The target is tRNA(adenine(34)) deaminase from saccharomyceta, an enzyme that converts adenosine to inosine in tRNA. Its site combines a strand, neighboring helices and several loops, which a 64-residue minibinder meets with its own strands and a helix.

Target sequence: MSIKDTGSDHFKHMQEALEMATRHAEFLAIDEALKDQDSNNDVISECDLYVTVEPCVMCASALRQLRIRRVFFGCANDRFGGCGSVLWINQGPGPDPEYKCYPGFYREEAIMLLRKFYVQENEKAPVPHTKKVRELKYNIETMSYKHYVQSLEEFIQVYGKENKEIYINS

Starting binder: DYLVPAVILINEKNVLFISPTVAPDGSVIVNFRGDADSKRFSRKDREAIVEIAREMAEQLIEQR

The two are predicted to dock like this:
Amino acid sequence: MSIKDTGSDHFKHMQEALEMATRHAEFLAIDEALKDQDSNNDVISECDLYVTVEPCVMCASALRQLRIRRVFFGCANDRFGGCGSVLWINQGPGPDPEYKCYPGFYREEAIMLLRKFYVQENEKAPVPHTKKVRELKYNIETMSYKHYVQSLEEFIQVYGKENKEIYINS
Amino acid sequence: DYLVPAVILINEKNVLFISPTVAPDGSVIVNFRGDADSKRFSRKDREAIVEIAREMAEQLIEQR
């Protein structure tokens, strides 16, 4: 069972992230983005991050040091994920504040994009790997949301009531 | 095609799009776009987020 798109902003932002991941990005030189007006606000601590793949341990630690507010992601990073897959860098003891991570927004699409990346992109590395038979796998294992969200109330607030059975049955 | 994580950073007032891509030599190039109507992030914050996006992409490229 997959999280259903409810049309909320979380789904819209993750859809935008997936589209950016699948397109050739138009080149933009952003010198205008360097015009800082000397705001003393801690803007990052008010920000949510939307990313197609779970941040690795190192990136999750850097995000915690930046005091990110929340992280939303599509699919797990099974080997190195720092937001639940390998370690929970976003929570637990430390000098920096914890942040919540919410998986599963367009999860199946994110998994398939990552799998396609590993089938195709290895051949473009500067030191090409030996060609081998790499099959694109289509099977997707289920996941539990109860490790990320501690109550049904929070789950409904983030994912929408249309998805509540996914939480209950996970 | 370059299929690496895309990153969007959003709050009420600011939107920053960060798009790591893989160059033909296999290195990671990070581009970003700001919303024309958003307040700008500080240079320090933008550089930190760009480095995180680069690390995310590089880790995925190295993963097997």

All structures and outcomes here are computed, and none has been measured. Each mutant is built on the incumbent, the best design so far, and compared with it. Changed residues are always the binder's, and the partners they contact are the target's.

Q: What happens when Phe17, in the second strand, changes to Ile?

A: By the model, the mutant is about as likely to bind, and the incumbent stays. Both side chains rest on target Met20, which suggests this hydrophobic contact needs no aromatic ring.

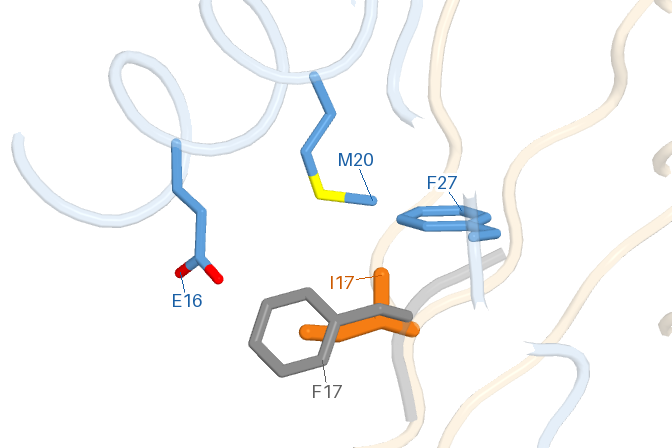
Phe17 to Ile near Glu16, Met20 and Phe27, with the old side chain gray, the new one orange and target residues blue. Here and below, any dashes link polar atoms that lie close in one sampled model; a bond that most other predictions lack is treated as absent in the text.

Q: How about Val4 to Leu, Ile10 to Trp and Leu60 to Gln?

A: Predicted binding becomes less likely. Loop residue Leu4 still meets Phe117, and Trp10 keeps the first strand's contacts with His13, Tyr50 and Asp48. In the helix, Gln60 trades Val53 for Leu114, Phe117 and Tyr118. Binder Leu9, Asn11 and Phe32 each lose a contact, but no single change can be blamed.

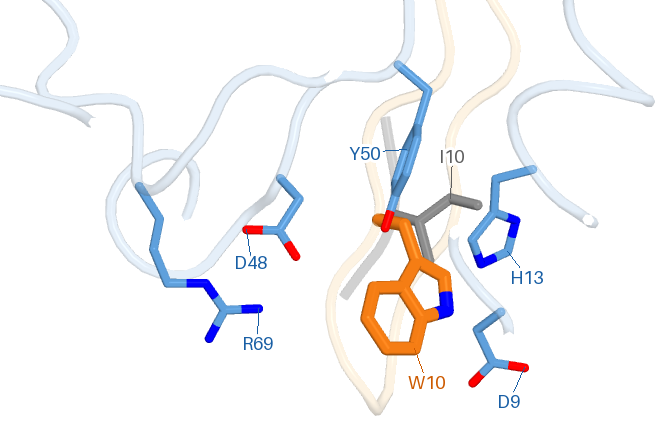
Ile10 to Trp, with target Asp9, His13, Asp48, Tyr50 and Arg69.

Q: What follows from Phe32 to Pro, Phe41 to Tyr and Met56 to Ala?

A: This mutant is far less likely to bind, by the model, which cannot place it reliably. In the incumbent, Phe32 covers Ile30 and Ala33, Phe41 meets Val43, Ile44 and Cys47, and Met56 lies against Pro55 and Cys59. Proline may disrupt the third strand, while the added hydroxyl and the shorter alanine may fit these nonpolar patches poorly.

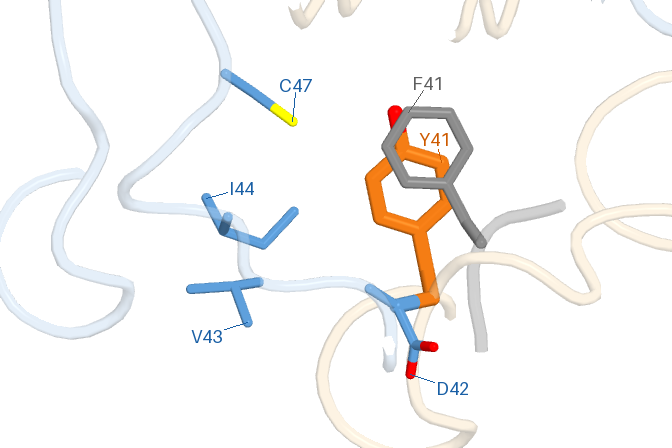
Phe41 to Tyr, with target Asp42, Val43, Ile44 and Cys47.

Q: And Ile8 to Tyr, Phe17 to Ser and Ser42 to Tyr?

A: The modelled chance of binding falls sharply, and no dependable pose emerges. Ile8 normally fits against Glu16, Ala17 and Met20 while its backbone pairs with Tyr50. Tyrosine may crowd that spot, and Ser17 offers Met20 little hydrophobic surface. The original loop residue Ser42 only grazes Asp36.

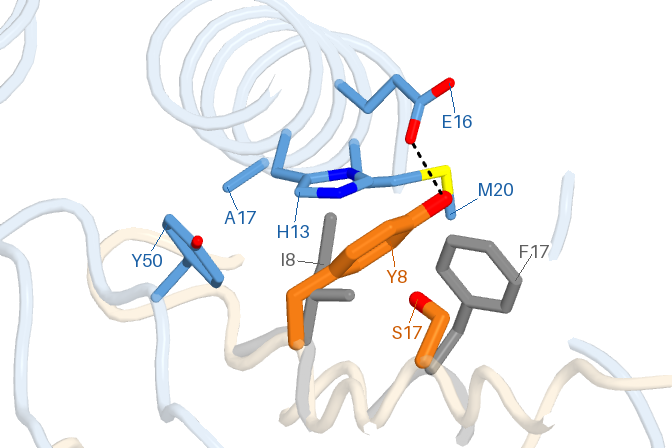
Ile8 to Tyr and Phe17 to Ser, with target His13, Glu16, Ala17, Met20 and Tyr50.

Q: Where do Phe32 to Leu, Asp45 to Lys and Met56 to Phe lead?

A: They give a mutant the model considers less likely to bind. Leu32 keeps Ile30 but loses Ala33. In the helix, Lys45 adds Asp42 and Leu66 to its Ile44 contact, and Phe56 spreads onto Val51, Val53 and Glu54. These broader contacts do not explain the decline.

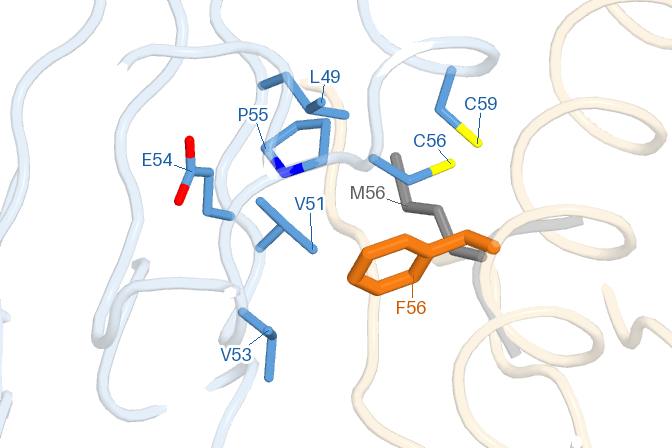
Met56 to Phe, with target Val51, Val53, Glu54, Pro55 and Cys59.

Q: What does Leu60 to Phe do alone?

A: It makes binding less likely, by the model. The ring keeps Val53 and also reaches Leu114 and Phe117. Since the change is isolated, leucine evidently suits this helix position better, though the contacts do not show why.

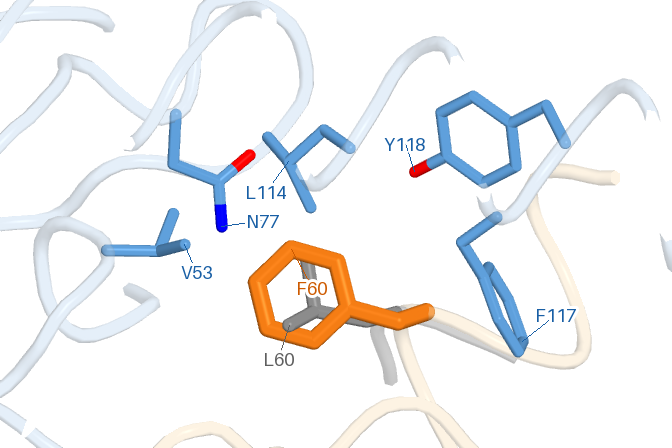
Leu60 to Phe, with target Val53, Asn77, Leu114, Phe117 and Tyr118.

Q: How do Ile8 to Tyr, Asn11 to Pro and Arg43 to Gly fare?

A: Binding is predicted to be much less likely, with the binder's position left uncertain. Tyr8 may again be too bulky. Proline restricts the loop where Asn11 meets Glu46 and Cys47, and glycine could loosen the helix where Arg43 brushes Leu34 and Asp36.

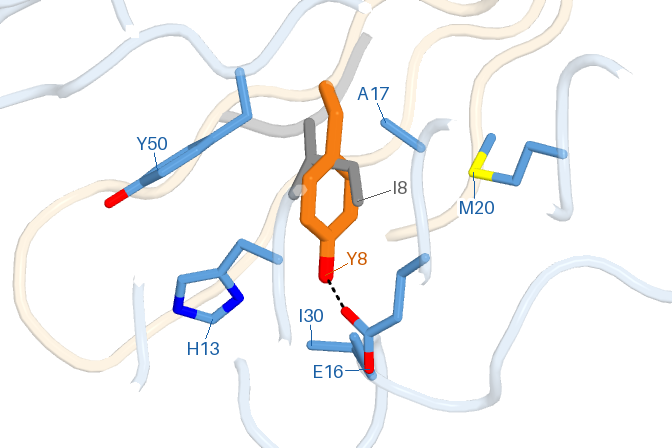
Ile8 to Tyr, with target His13, Glu16, Ala17, Met20, Ile30 and Tyr50.

Q: What about Ile8 to Leu, Ser19 to Val and Leu60 to Phe?

A: The model finds this mutant far less likely to bind and settles on no trustworthy pose. Ser19, in the second strand, originally just skims Met20. Phe60 is already unfavorable alone, so the deeper fall probably involves Leu8 or Val19. Isoleucine's branching near the backbone may suit the strand better than either leucine or tyrosine, although position 8 has not changed alone.

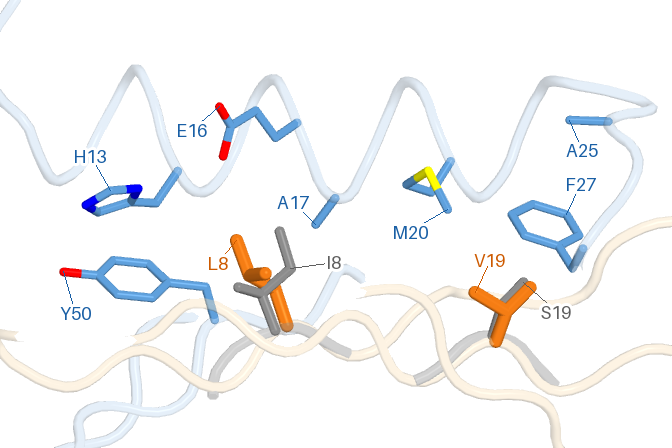
Ile8 to Leu and Ser19 to Val, with target Glu16, Ala17, Met20, Phe27 and Tyr50.

Q: What comes of Leu3 to Met, Asp45 to Tyr and Leu60 to Ile?

A: The computed likelihood of binding drops. The pose shifts, and loop position 3 leaves Phe117 for Ala21, Arg23 and His24. Tyr45 adds Asp42 and Leu66, while Ile60 adds Phe117 and Tyr118. Binder Pro5 gains contacts, but Ala6 loses Ala17, Met20 and Ala21, so the rearrangement may cost more than it supplies.

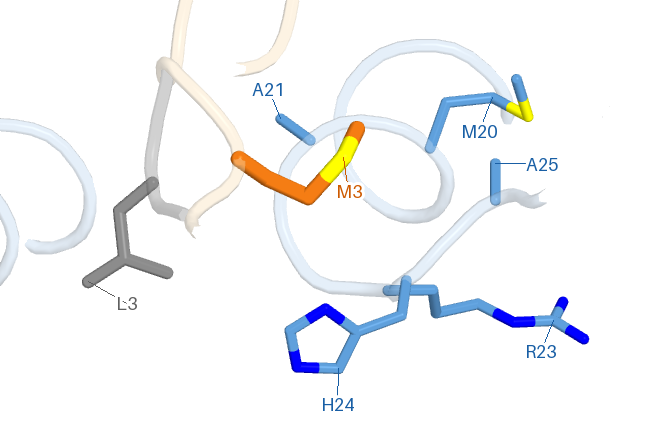
Leu3 to Met, with the old binder laid onto the new pose, near target Ala21, Arg23 and His24.

Q: How does Ala6 to Val compare?

A: The model sees essentially no difference in the chance of binding, so the incumbent remains. Valine in this loop touches the same Ala17, Met20 and Ala21, while binder Ile8 loses Met20. The extra bulk appears tolerated without being useful.

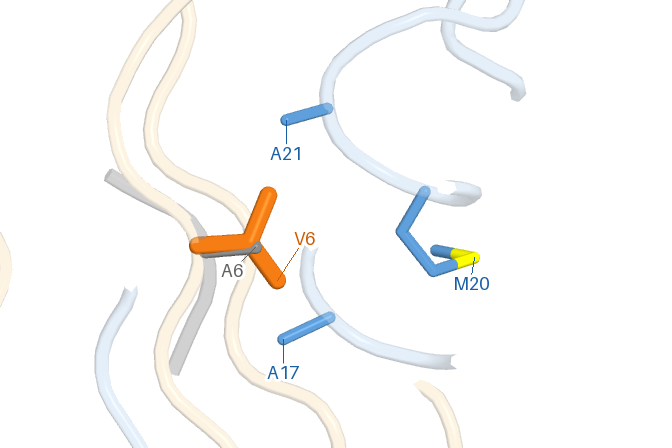
Ala6 to Val, with target Ala17, Met20 and Ala21.

Q: And Ile10 to Glu, Asn11 to Ser and Asp45 to Asn?

A: Together they leave the binder less likely to bind, by the model. Glu10 touches Cys47 but gives up His13, Tyr50 and the backbone hydrogen bond to Asp48. Ser11 scarcely reaches Glu46, while Asn45 retains Ile44. Binder Ala6 and Ile8 also lose contacts, so a charge at position 10 may unsettle the strand pairing.

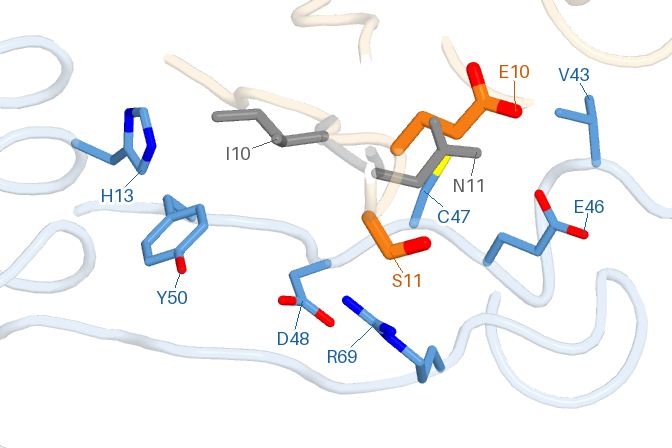
Ile10 to Glu and Asn11 to Ser, with target His13, Glu46, Cys47, Asp48 and Tyr50.

Q: What does Pro5 to Leu do?

A: This mutant is more likely to bind, by the model, and becomes the incumbent. Proline hardly reaches Val51 and Thr52, whereas leucine settles against Val51, and binder Ala6 gains backbone hydrogen bonding to Thr52. Removing proline's ring probably frees the loop to extend the strand pairing.

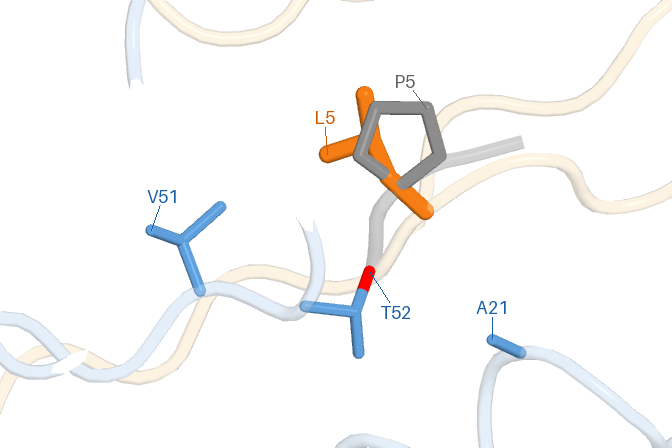
Pro5 to Leu, with target Ala21, Val51 and Thr52.

Q: With Leu5 in place, what about Ala6 to Gly, Ser19 to Arg and Gly34 to Asp?

A: The model rates binding far more likely, and all three changes join the incumbent. Gly6 sheds the contacts with Ala17, Met20 and Ala21 but keeps its bonds to Thr52. Arg19 lies along Met20 and Phe27 and hydrogen bonds to the backbone of Arg23. Loop position 34 has no lasting partner before or after.

Elsewhere, binder Ile8 gains His13, Arg40 gains Leu34, and Asp45 no longer sits near the like-charged Asp42. Arginine's long reach is a plausible contributor, but the credit belongs to the set.

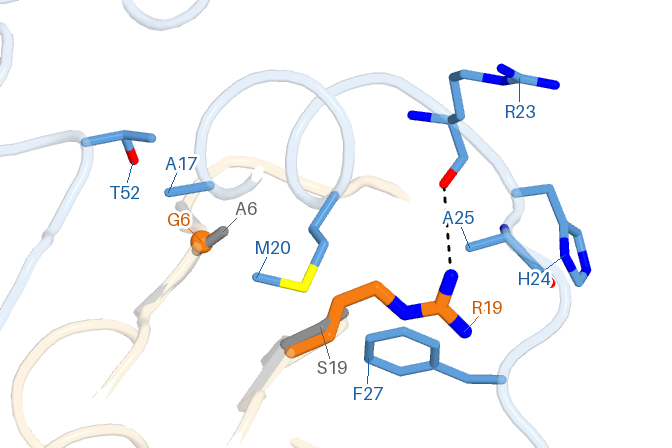
Ala6 to Gly and Ser19 to Arg, with target Ala17, Met20, Arg23, Phe27 and Thr52.

Q: What happens with Arg40 to Ser?

A: Predicted binding is about as likely as before, and the change is not kept. Serine loses this loop's contact with target Leu34, which therefore seems to matter little.

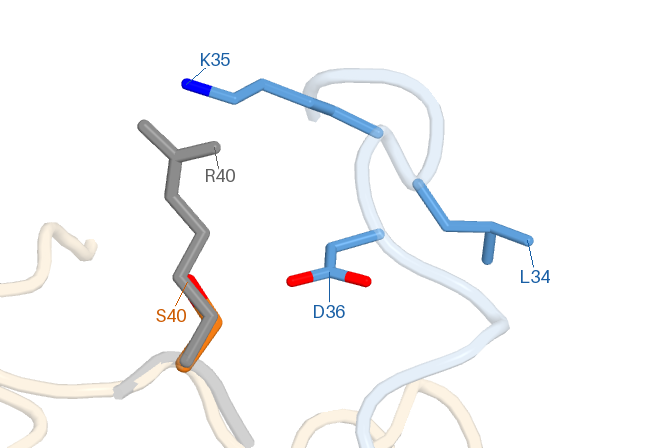
Arg40 to Ser, with target Leu34, Lys35 and Asp36.

Q: And Asn31 to Phe?

A: By the model, this single change makes binding far less likely. Asn31, in the third strand, rests against target Phe27, and the mutant has no reliable pose. A large ring may not fit there, or may disturb the binder's fold.

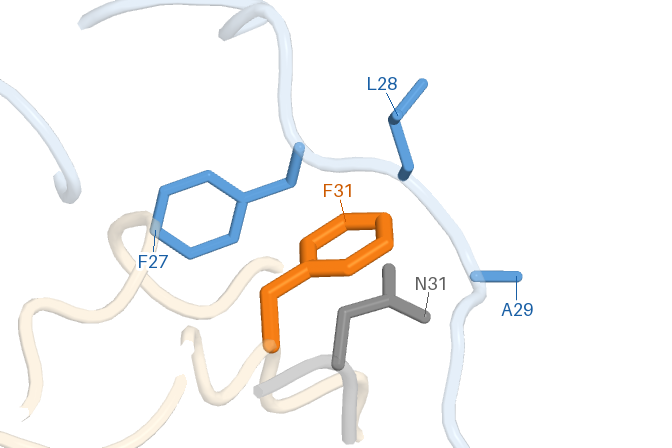
Asn31 to Phe, laid onto the earlier design's pose, with target Phe27, Leu28 and Ala29.

Q: How do Leu5 to Tyr, Gly6 to Asn and Met56 to Phe fare?

A: The mutant is much less likely to bind, according to the model. Tyr5 keeps Val51 but loses Val53. Asn6 contacts Ala17, Met20 and Ala21 in place of the backbone bonds to Thr52. Phe56 widens its contacts, while binder Ile8 and Arg19 both lose Met20. Disturbed strand pairing is a possible cause, though no change is isolated.

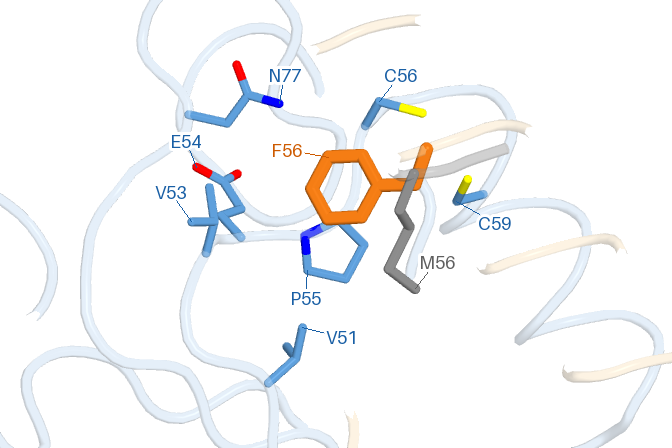
Met56 to Phe, with target Val53, Glu54, Pro55, Cys56 and Cys59.

The best design overall carries Pro5 to Leu, Ala6 to Gly, Ser19 to Arg and Gly34 to Asp. By the model, it is far more likely to bind than the start, and its interface is confidently predicted.

Final binder: DYLVLGVILINEKNVLFIRPTVAPDGSVIVNFRDDADSKRFSRKDREAIVEIAREMAEQLIEQR

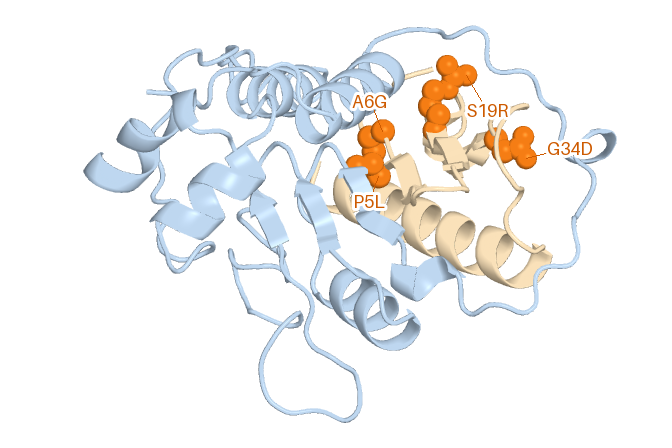
The final complex, with the target pale blue, the binder pale orange and side chains that differ from the start as orange spheres.

The predictions favor a binder whose backbone at positions 6, 8 and 10 pairs with target Asp48, Tyr50 and Thr52. Around that pairing they favor Leu5 against Val51 and Val53, a small residue at 6, and hydrophobic side chains from 7 to 10. A hydrophobic residue at 17 and the long Arg19 cover target Met20, with Arg19 and the compact Asn31 meeting Phe27. Along the helix, Ile52, Met56 and Leu60 supply nonpolar packing, while Gln59 and Gln63 hydrogen bond to target Asn77.

The clearest things to avoid are proline at 5 and phenylalanine at 31 or 60. Replacing Ile8, Ile10 or Met56 also looks risky, though that evidence comes only from combined changes. Larger side chains often touch more of this target without making predicted binding more likely.